Side-chain changes in a minibinder against a Paenibacillus transglutaminase

The surface that the binder covers on this Paenibacillus transglutaminase is built largely from loops, with aromatic rings and prolines set among acidic and basic side chains. Every effect on binding described here is a computed prediction rather than a measurement, as is every structure.

Target sequence: MIEIAGVNTGQLNTLGLSELERNVIAAKQKSPVVYRYNSLDDLKFELRMRSNIVNAAKALHDSGVDFAGFDDSRCNERYWIRTDRGGFQLRRGVSPSAAINDIFHNGGQYAFECATAIIIVLYKAIIDTLGESVFDRYFQDLLLWDWNYDRNLRLVSNSNLAEAFLGDILYFRNPDYNPRTPEWQGENVVKLGNDLYYGHGIGITSSQGMITALNGARKHGSKTSAYLSNEVIHPDFDDLQRLQYGRDNRIVAAVPKHRGCGVAARIGAKTYRDPSREA

Starting binder sequence: MTEFERLLAEGERQYREYSGRITDEDRAQFDEAIAYLKEEYEENGEDKKMVLRFAQALSYFFYRRIR

Backbone model:
Amino acid sequence: MIEIAGVNTGQLNTLGLSELERNVIAAKQKSPVVYRYNSLDDLKFELRMRSNIVNAAKALHDSGVDFAGFDDSRCNERYWIRTDRGGFQLRRGVSPSAAINDIFHNGGQYAFECATAIIIVLYKAIIDTLGESVFDRYFQDLLLWDWNYDRNLRLVSNSNLAEAFLGDILYFRNPDYNPRTPEWQGENVVKLGNDLYYGHGIGITSSQGMITALNGARKHGSKTSAYLSNEVIHPDFDDLQRLQYGRDNRIVAAVPKHRGCGVAARIGAKTYRDPSREA
Amino acid sequence: MTEFERLLAEGERQYREYSGRITDEDRAQFDEAIAYLKEEYEENGEDKKMVLRFAQALSYFFYRRIR
Repeated sequence: MIEIAGVNTGQLNTLGLSELERNVIAAKQKSPVVYRYNSLDDLKFELRMRSNIVNAAKALHDSGVDFAGFDDSRCNERYWIRTDRGGFQLRRGVSPSAAINDIFHNGGQYAFECATAIIIVLYKAIIDTLGESVFDRYFQDLLLWDWNYDRNLRLVSNSNLAEAFLGDILYFRNPDYNPRTPEWQGENVVKLGNDLYYGHGIGITSSQGMITALNGARKHGSKTSAYLSNEVIHPDFDDLQRLQYGRDNRIVAAVPKHRGCGVAARIGAKTYRDPSREA
Repeated sequence: MTEFERLLAEGERQYREYSGRITDEDRAQFDEAIAYLKEEYEENGEDKKMVLRFAQALSYFFYRRIR
């Protein structure tokens, strides 16, 4: 169910929304969970972000990017330095948004694993929603590696698959994966539709398609199937929306975005992460 | 200390810190993966590809099971 402060939910059909955005509204309205928004603009921001996440996933799928684990990763060295850990560090003096967009323009020069693909999708969606100027201001000094992401991209998680919507990040687990190919422990995916997912390395397919692909990467003779977990991840849309208006200069009492992250300190409009404080 | 040994020690420290939050199945999978990588190290010595495959396995295990 959707509740918007001071707004009749009958006004939602007057917003000029896309089919994707109307689908998200319809799914949220059917939910027994109450989704509260402070304004129509807050709802519209989430809808735009979700649309842009879905579009970025499809664009990345079509960009010619390859799959590789950390040991065989590749990047366009005009924009990125490939690190000793197999990640991509943004070069000094390079626009963050230009470097992210290059992945979509020159995909044949890139190979990376599925967690990095999700972060690239999320960054692209942020660029397309907030614009290059805002992205470049707040997402400086990027490192594309695994689940590493900038502190201005905050992620929210829950364990309720019934509350997954278009643009949400889901996870297929492969509990009996072959240890020789540890990248197939599971597959991070973007929900693109009813029983339709994007997963880097597998492609765009159904839940059964994802399970079949992962089952092909099990130990010899395995009878333990891969499955869709109940974990649901999405950006903190309200936090992202505030970047349009500038961040508060107050020092933020830092809680890591994920367990084991260091304490962040804010000085001016930037937040600094101290990785030495990771658990 | 080699990079492999450093990553192994990091993984074991994280495992101890979060041991109360992982299932018996997850524990068994972690132990099996570590044993496999130790055997690769002992048979073939350290190389860059083995270190990176270990780092990836370790990162995926903790990020997707303890979160």

The binder has three helices and 67 residues, and every residue named below with a higher number belongs to the target. Each variant is made from the template, the best design so far, which at first is the starting binder.

How do D26L, L52E and R65L alter the interaction with the target? The predicted interaction is diminished. In the template, Asp26 on helix 2 forms a salt bridge with Arg173. On helix 3, Leu52 rests against Phe70, Asp71 and Arg85, while Arg65 hydrogen-bonds to Gln185 but lies near the like-charged Arg173. The variant cannot be placed reliably, so its contacts are unknown. Losing the salt bridge or putting an acid beside Asp71 could each be costly.

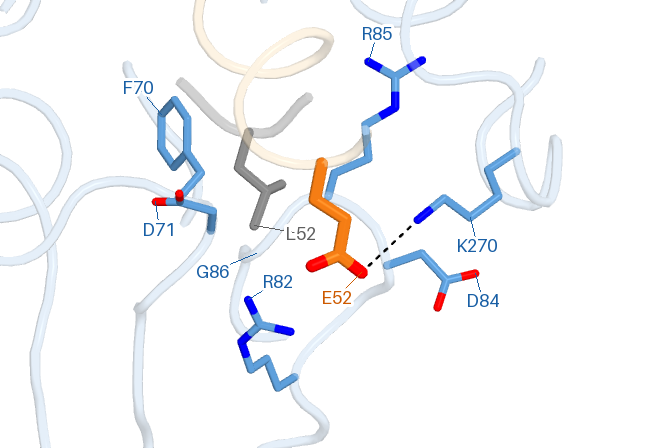
L52E is shown near target Phe70, Asp71 and Arg85, with the old side chain gray, the new one orange and target residues blue. Throughout, dashed lines are the polar contacts of just the one model drawn; a bond that most other predictions lack is treated as absent in the text.

Is the variant with E17F, F61Y and Y63H a poorer binder than the template? Yes, it is predicted to be poorer. Glu17 has no steady partner and Phe61 only grazes Gln185, whereas Tyr63 lies against Trp147. A smaller, more polar histidine may cover that tryptophan less well, although there is no dependable model of the new complex.

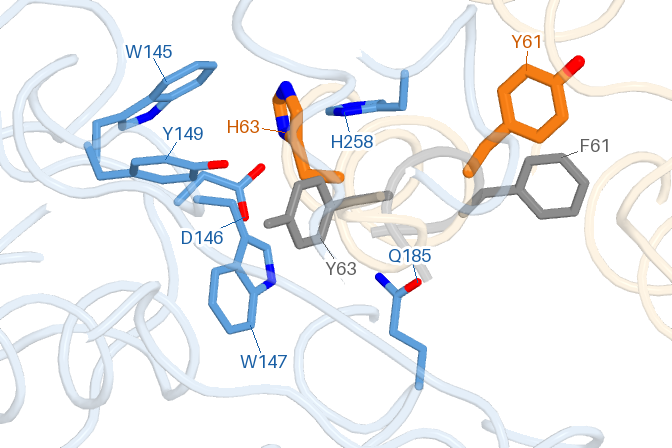
Y63H and F61Y are shown with target Trp145, Asp146, Trp147 and Gln185.

Would you expect L52K with Y60R to destabilise the complex? Yes, the modelled complex is likely destabilised, and its arrangement is uncertain. Tyr60 hydrogen-bonds to Glu113 and fits against Cys114, Asp146 and Glu183. Both mutations add positive charge near target acids, which suggests that charge alone cannot replace the fit of the leucine and tyrosine.

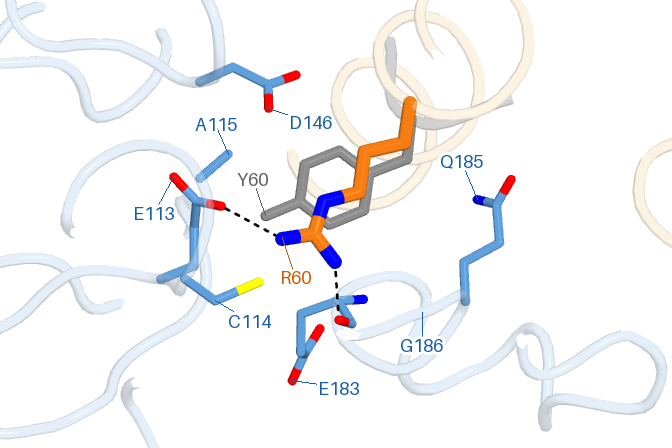
Y60R is shown among target Glu113, Cys114, Asp146 and Glu183.

Is E17R with K49M a gain, a loss or neutral for binding? A predicted loss. Lys49 touches Asp71 and forms a salt bridge with Asp72. Methionine keeps a long side chain but drops the charge, a plausible cost, though the new contacts are unresolved and Arg17 may also matter.

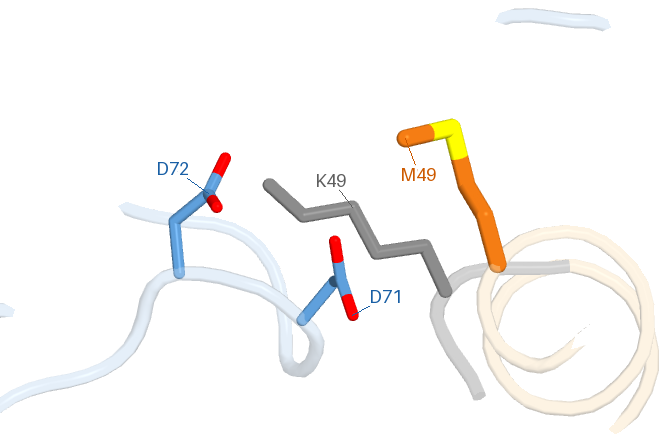
K49M is shown beside target Asp71 and Asp72.

Is E3D with L7R an upgrade or a downgrade for binding? A predicted downgrade, with no clear placement on the target. On helix 1, Glu3 forms a salt bridge with Arg85, which Leu7 just brushes. The shorter aspartate may struggle to reach Arg85, and the new arginine may repel it.

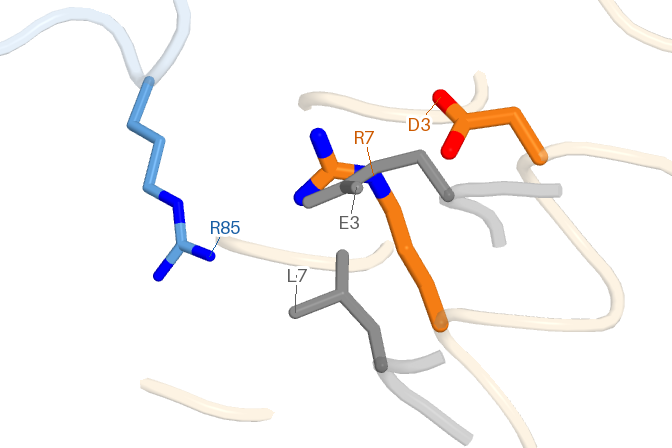
L7R and E3D are shown with target Arg85.

If you introduce L7F, F61I and R67S, does binding go down? Yes, predicted binding drops. Leu7 and Phe61 make only glancing contact, but the terminal Arg67 forms a salt bridge with Glu231 that serine cannot make. Without a trustworthy bound structure, the cause remains open.

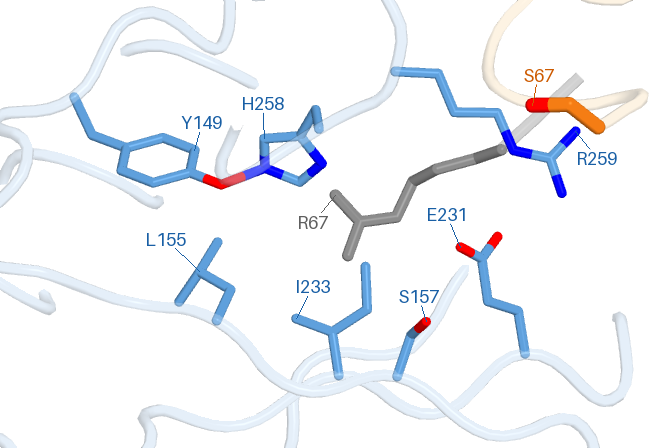
R67S is overlaid on the template's pose near target Glu231 and Ile233.

What do S59I and Y63F do to the interaction? They are predicted to diminish it. Ser59 hydrogen-bonds to Asp146, and isoleucine replaces its hydroxyl with branched bulk. Phenylalanine retains the ring that meets Trp147 but also lacks a hydroxyl. Either loss could matter, as the variant's contacts cannot be assigned.

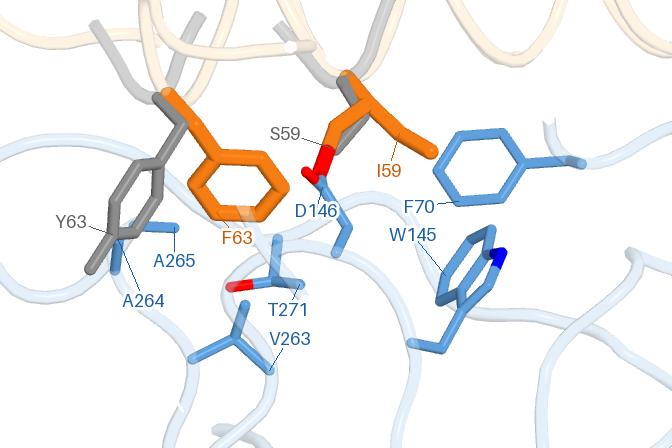
Y63F and S59I are shown with target Phe70, Trp145, Asp146 and Val263.

Do E25V and Q56K make a poorer binder than the template? Yes, a poorer one by prediction, with no settled position. Glu25 hardly reaches Pro175, while Gln56 hydrogen-bonds to the backbone of Phe70 and nestles against Phe70 and Glu183. Lysine may be a poor substitute for that amide.

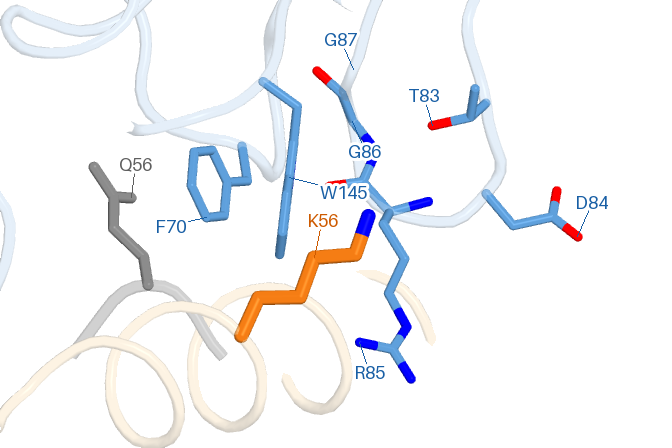
Q56K is overlaid on the template's pose near target Phe70, Arg85 and Trp145.

Would you expect E25K with R67V to destabilise the complex? No, its predicted stability stays about the same, and the template is kept. Lys25 finds no steady partner, and Val67 trades the Glu231 salt bridge for contact with Cys261. That bridge therefore seems replaceable, so it may not explain the earlier result involving R67S.

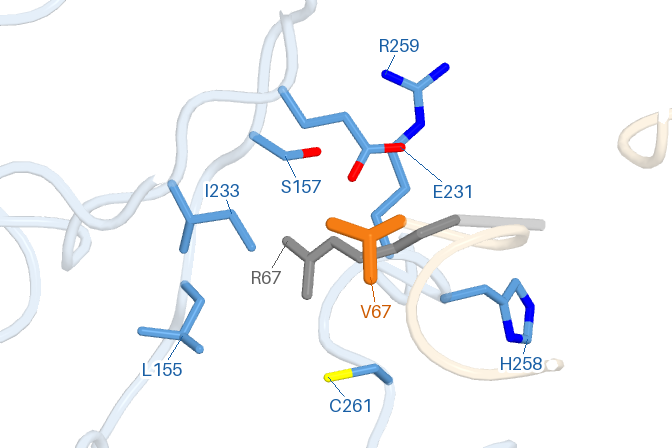
R67V is shown with target Glu231, Ile233 and Cys261.

Does K48T with Q56V count as a gain, a loss or neutral? A loss in computed binding. Threonine removes a positive charge near Arg82, which ought to ease repulsion, but valine cannot make the side-chain hydrogen bond of Gln56 to Phe70. The new geometry is uncertain, yet this again hints that Gln56 matters.

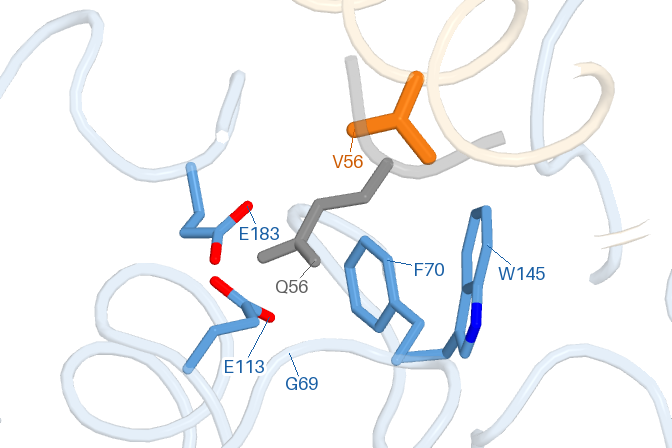
Q56V is shown among target Gly69, Phe70 and Glu183.

Are Q56R, S59I and Y60R together an upgrade or a downgrade? A predicted downgrade, so the starting binder remains the template. The original side chains hydrogen-bond to Phe70, Asp146 and Glu113, respectively. No reliable complex emerges, plausibly because this whole stretch of helix 3 loses its fit.

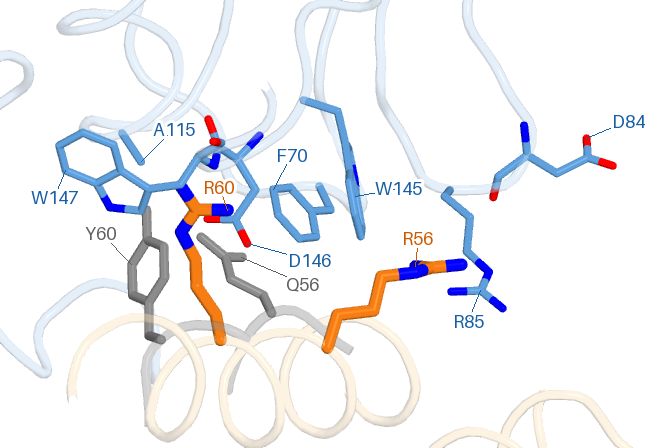
Y60R and Q56R are overlaid on the template's pose near target Phe70, Trp145 and Asp146.

If you introduce Q14L and Y36Q, does binding go down? No, predicted binding rises greatly, and this variant becomes the template. Gln14 has no steady contact, whereas Leu14 lies against Arg266 and Ile267. Gln36 keeps the tyrosine's contact with Pro179 but loses Arg180. Elsewhere, Leu7 reaches Ile267 and Glu17 forms a salt bridge with Arg266.

There are apparent costs: Glu32 approaches the like-charged Asp176, Ala57 leaves Pro182, and the hydrogen bonds from Gln29 to Pro175 and from Arg65 to Gln185 disappear. A new hydrophobic anchor on helix 1 may outweigh these, though neither mutation is tested alone.

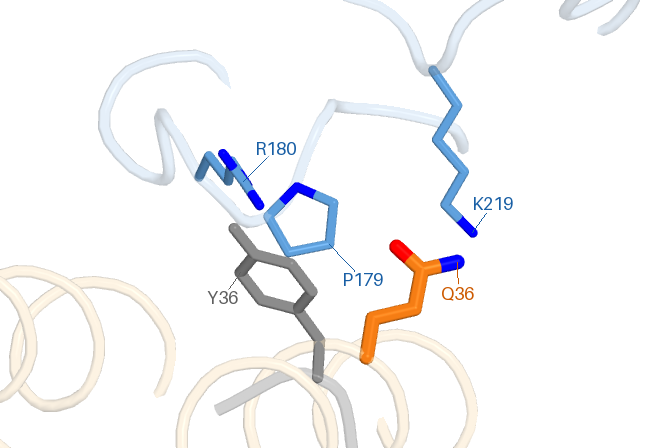
Y36Q is shown with target Pro179, Arg180 and Lys219.

How do L37Y and A55L alter the interaction? The predicted interaction is enhanced, and both mutations enter the template. Tyr37 keeps the leucine's contact with Pro179 and adds a hydrogen bond to its backbone. Ala55 scarcely reaches Phe70, Arg85 and Ile267, but Leu55 presses against these and Trp145, apparently filling a largely nonpolar gap. Glu25 also settles against Pro175 and hydrogen-bonds to Tyr227, while contacts of Leu7 with Arg85, Gln29 with Pro175 and Leu58 with Ile267 are lost. Either mutation, or both, could supply the benefit.

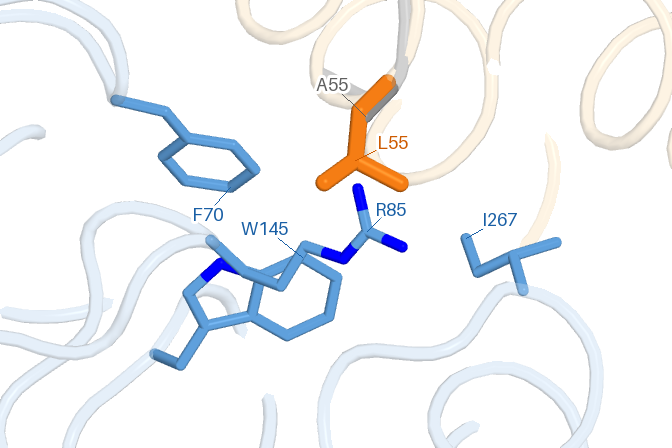
A55L is shown among target Phe70, Arg85, Trp145 and Ile267.

Is the variant with E32D and Y63R a poorer binder than this template? No, it is predicted to be about equivalent, and the template stays. Asp32 keeps the glutamate's contact with Lys219 and adds a salt bridge to it. Tyr63 here touches Trp145, Asp146, Trp147, Gly260, Val263 and Ala264, of which Arg63 retains only Trp147. Phe62 gains contact with Ile267, while the salt bridges from Glu10 to Arg266 and from Arg67 to Glu231 break. The gains and losses may cancel.

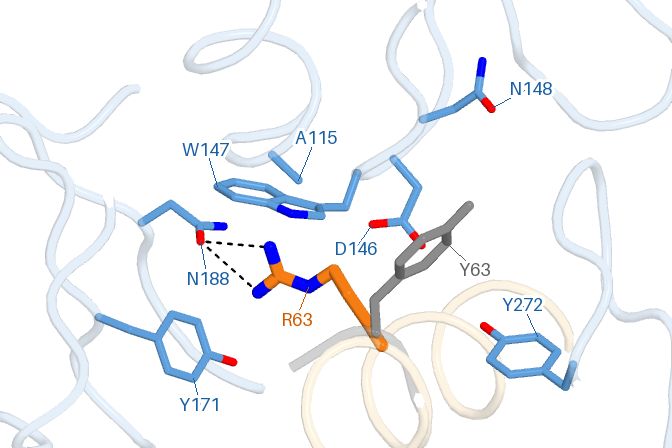
Y63R is shown near target Asp146, Trp147 and Tyr171.

Would you expect E32N, Q36Y and R65F to destabilise the complex? No, the modelled complex is likely stabilised, and this variant becomes the template. Asn32 stays against Lys219 and adds a hydrogen bond to it, and the restored Tyr36 reaches Arg180 as well as Pro179. Phe65 has no steady target contact, but the mutation removes a positive charge near Arg173, which may relieve repulsion. Gln29 now hydrogen-bonds to Arg173 and touches Pro175, and Tyr60 regains Cys114. Meanwhile, Ala33 leaves Pro179 and Arg64 loses its bonds to Asn188 and Glu231. The share of each mutation is unknown.

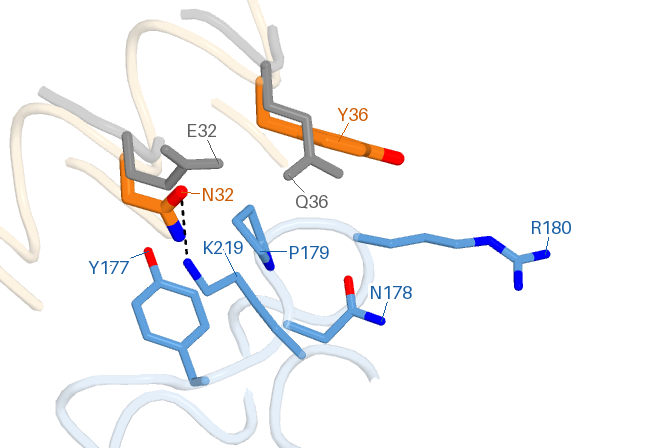
E32N and Q36Y are shown with target Pro179, Arg180 and Lys219.

This last variant is the best overall and is predicted to bind far better than the start. It carries Q14L, E32N, L37Y, A55L and R65F, with position 36 back at tyrosine.

Final binder sequence: MTEFERLLAEGERLYREYSGRITDEDRAQFDNAIAYYKEEYEENGEDKKMVLRFLQALSYFFYRFIR

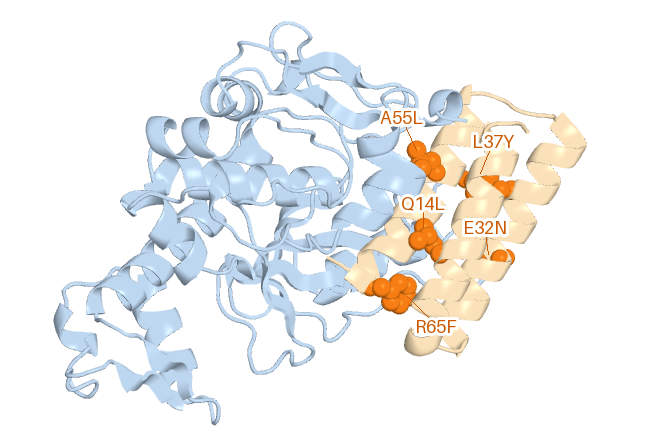
The whole final complex is shown with the target pale blue, the binder pale orange and side chains that differ from the start as orange spheres.

Because the mutations come in groups, the preferences at single positions are inferences. On helix 3, the predictions favor leucines at 52 and 55 against Phe70, hydrogen bonds from Gln56, Ser59 and Tyr60, and a positive Lys49 by Asp72. Tyr63 covers Trp147, although a variant with arginine there holds level. On helix 1, they favor nonpolar Leu7 and Leu14 against Ile267, with acidic Glu3 and Glu17 facing Arg85 and Arg266. On helix 2, they favor tyrosines around Pro179, an acid near Arg173 and a polar partner for Lys219. They disfavor variants that put a charge at 52, replace Gln56 or Tyr60, or bring nonpolar bulk to 59, and they suggest avoiding positive charge at 7 and 65, next to the target's arginines.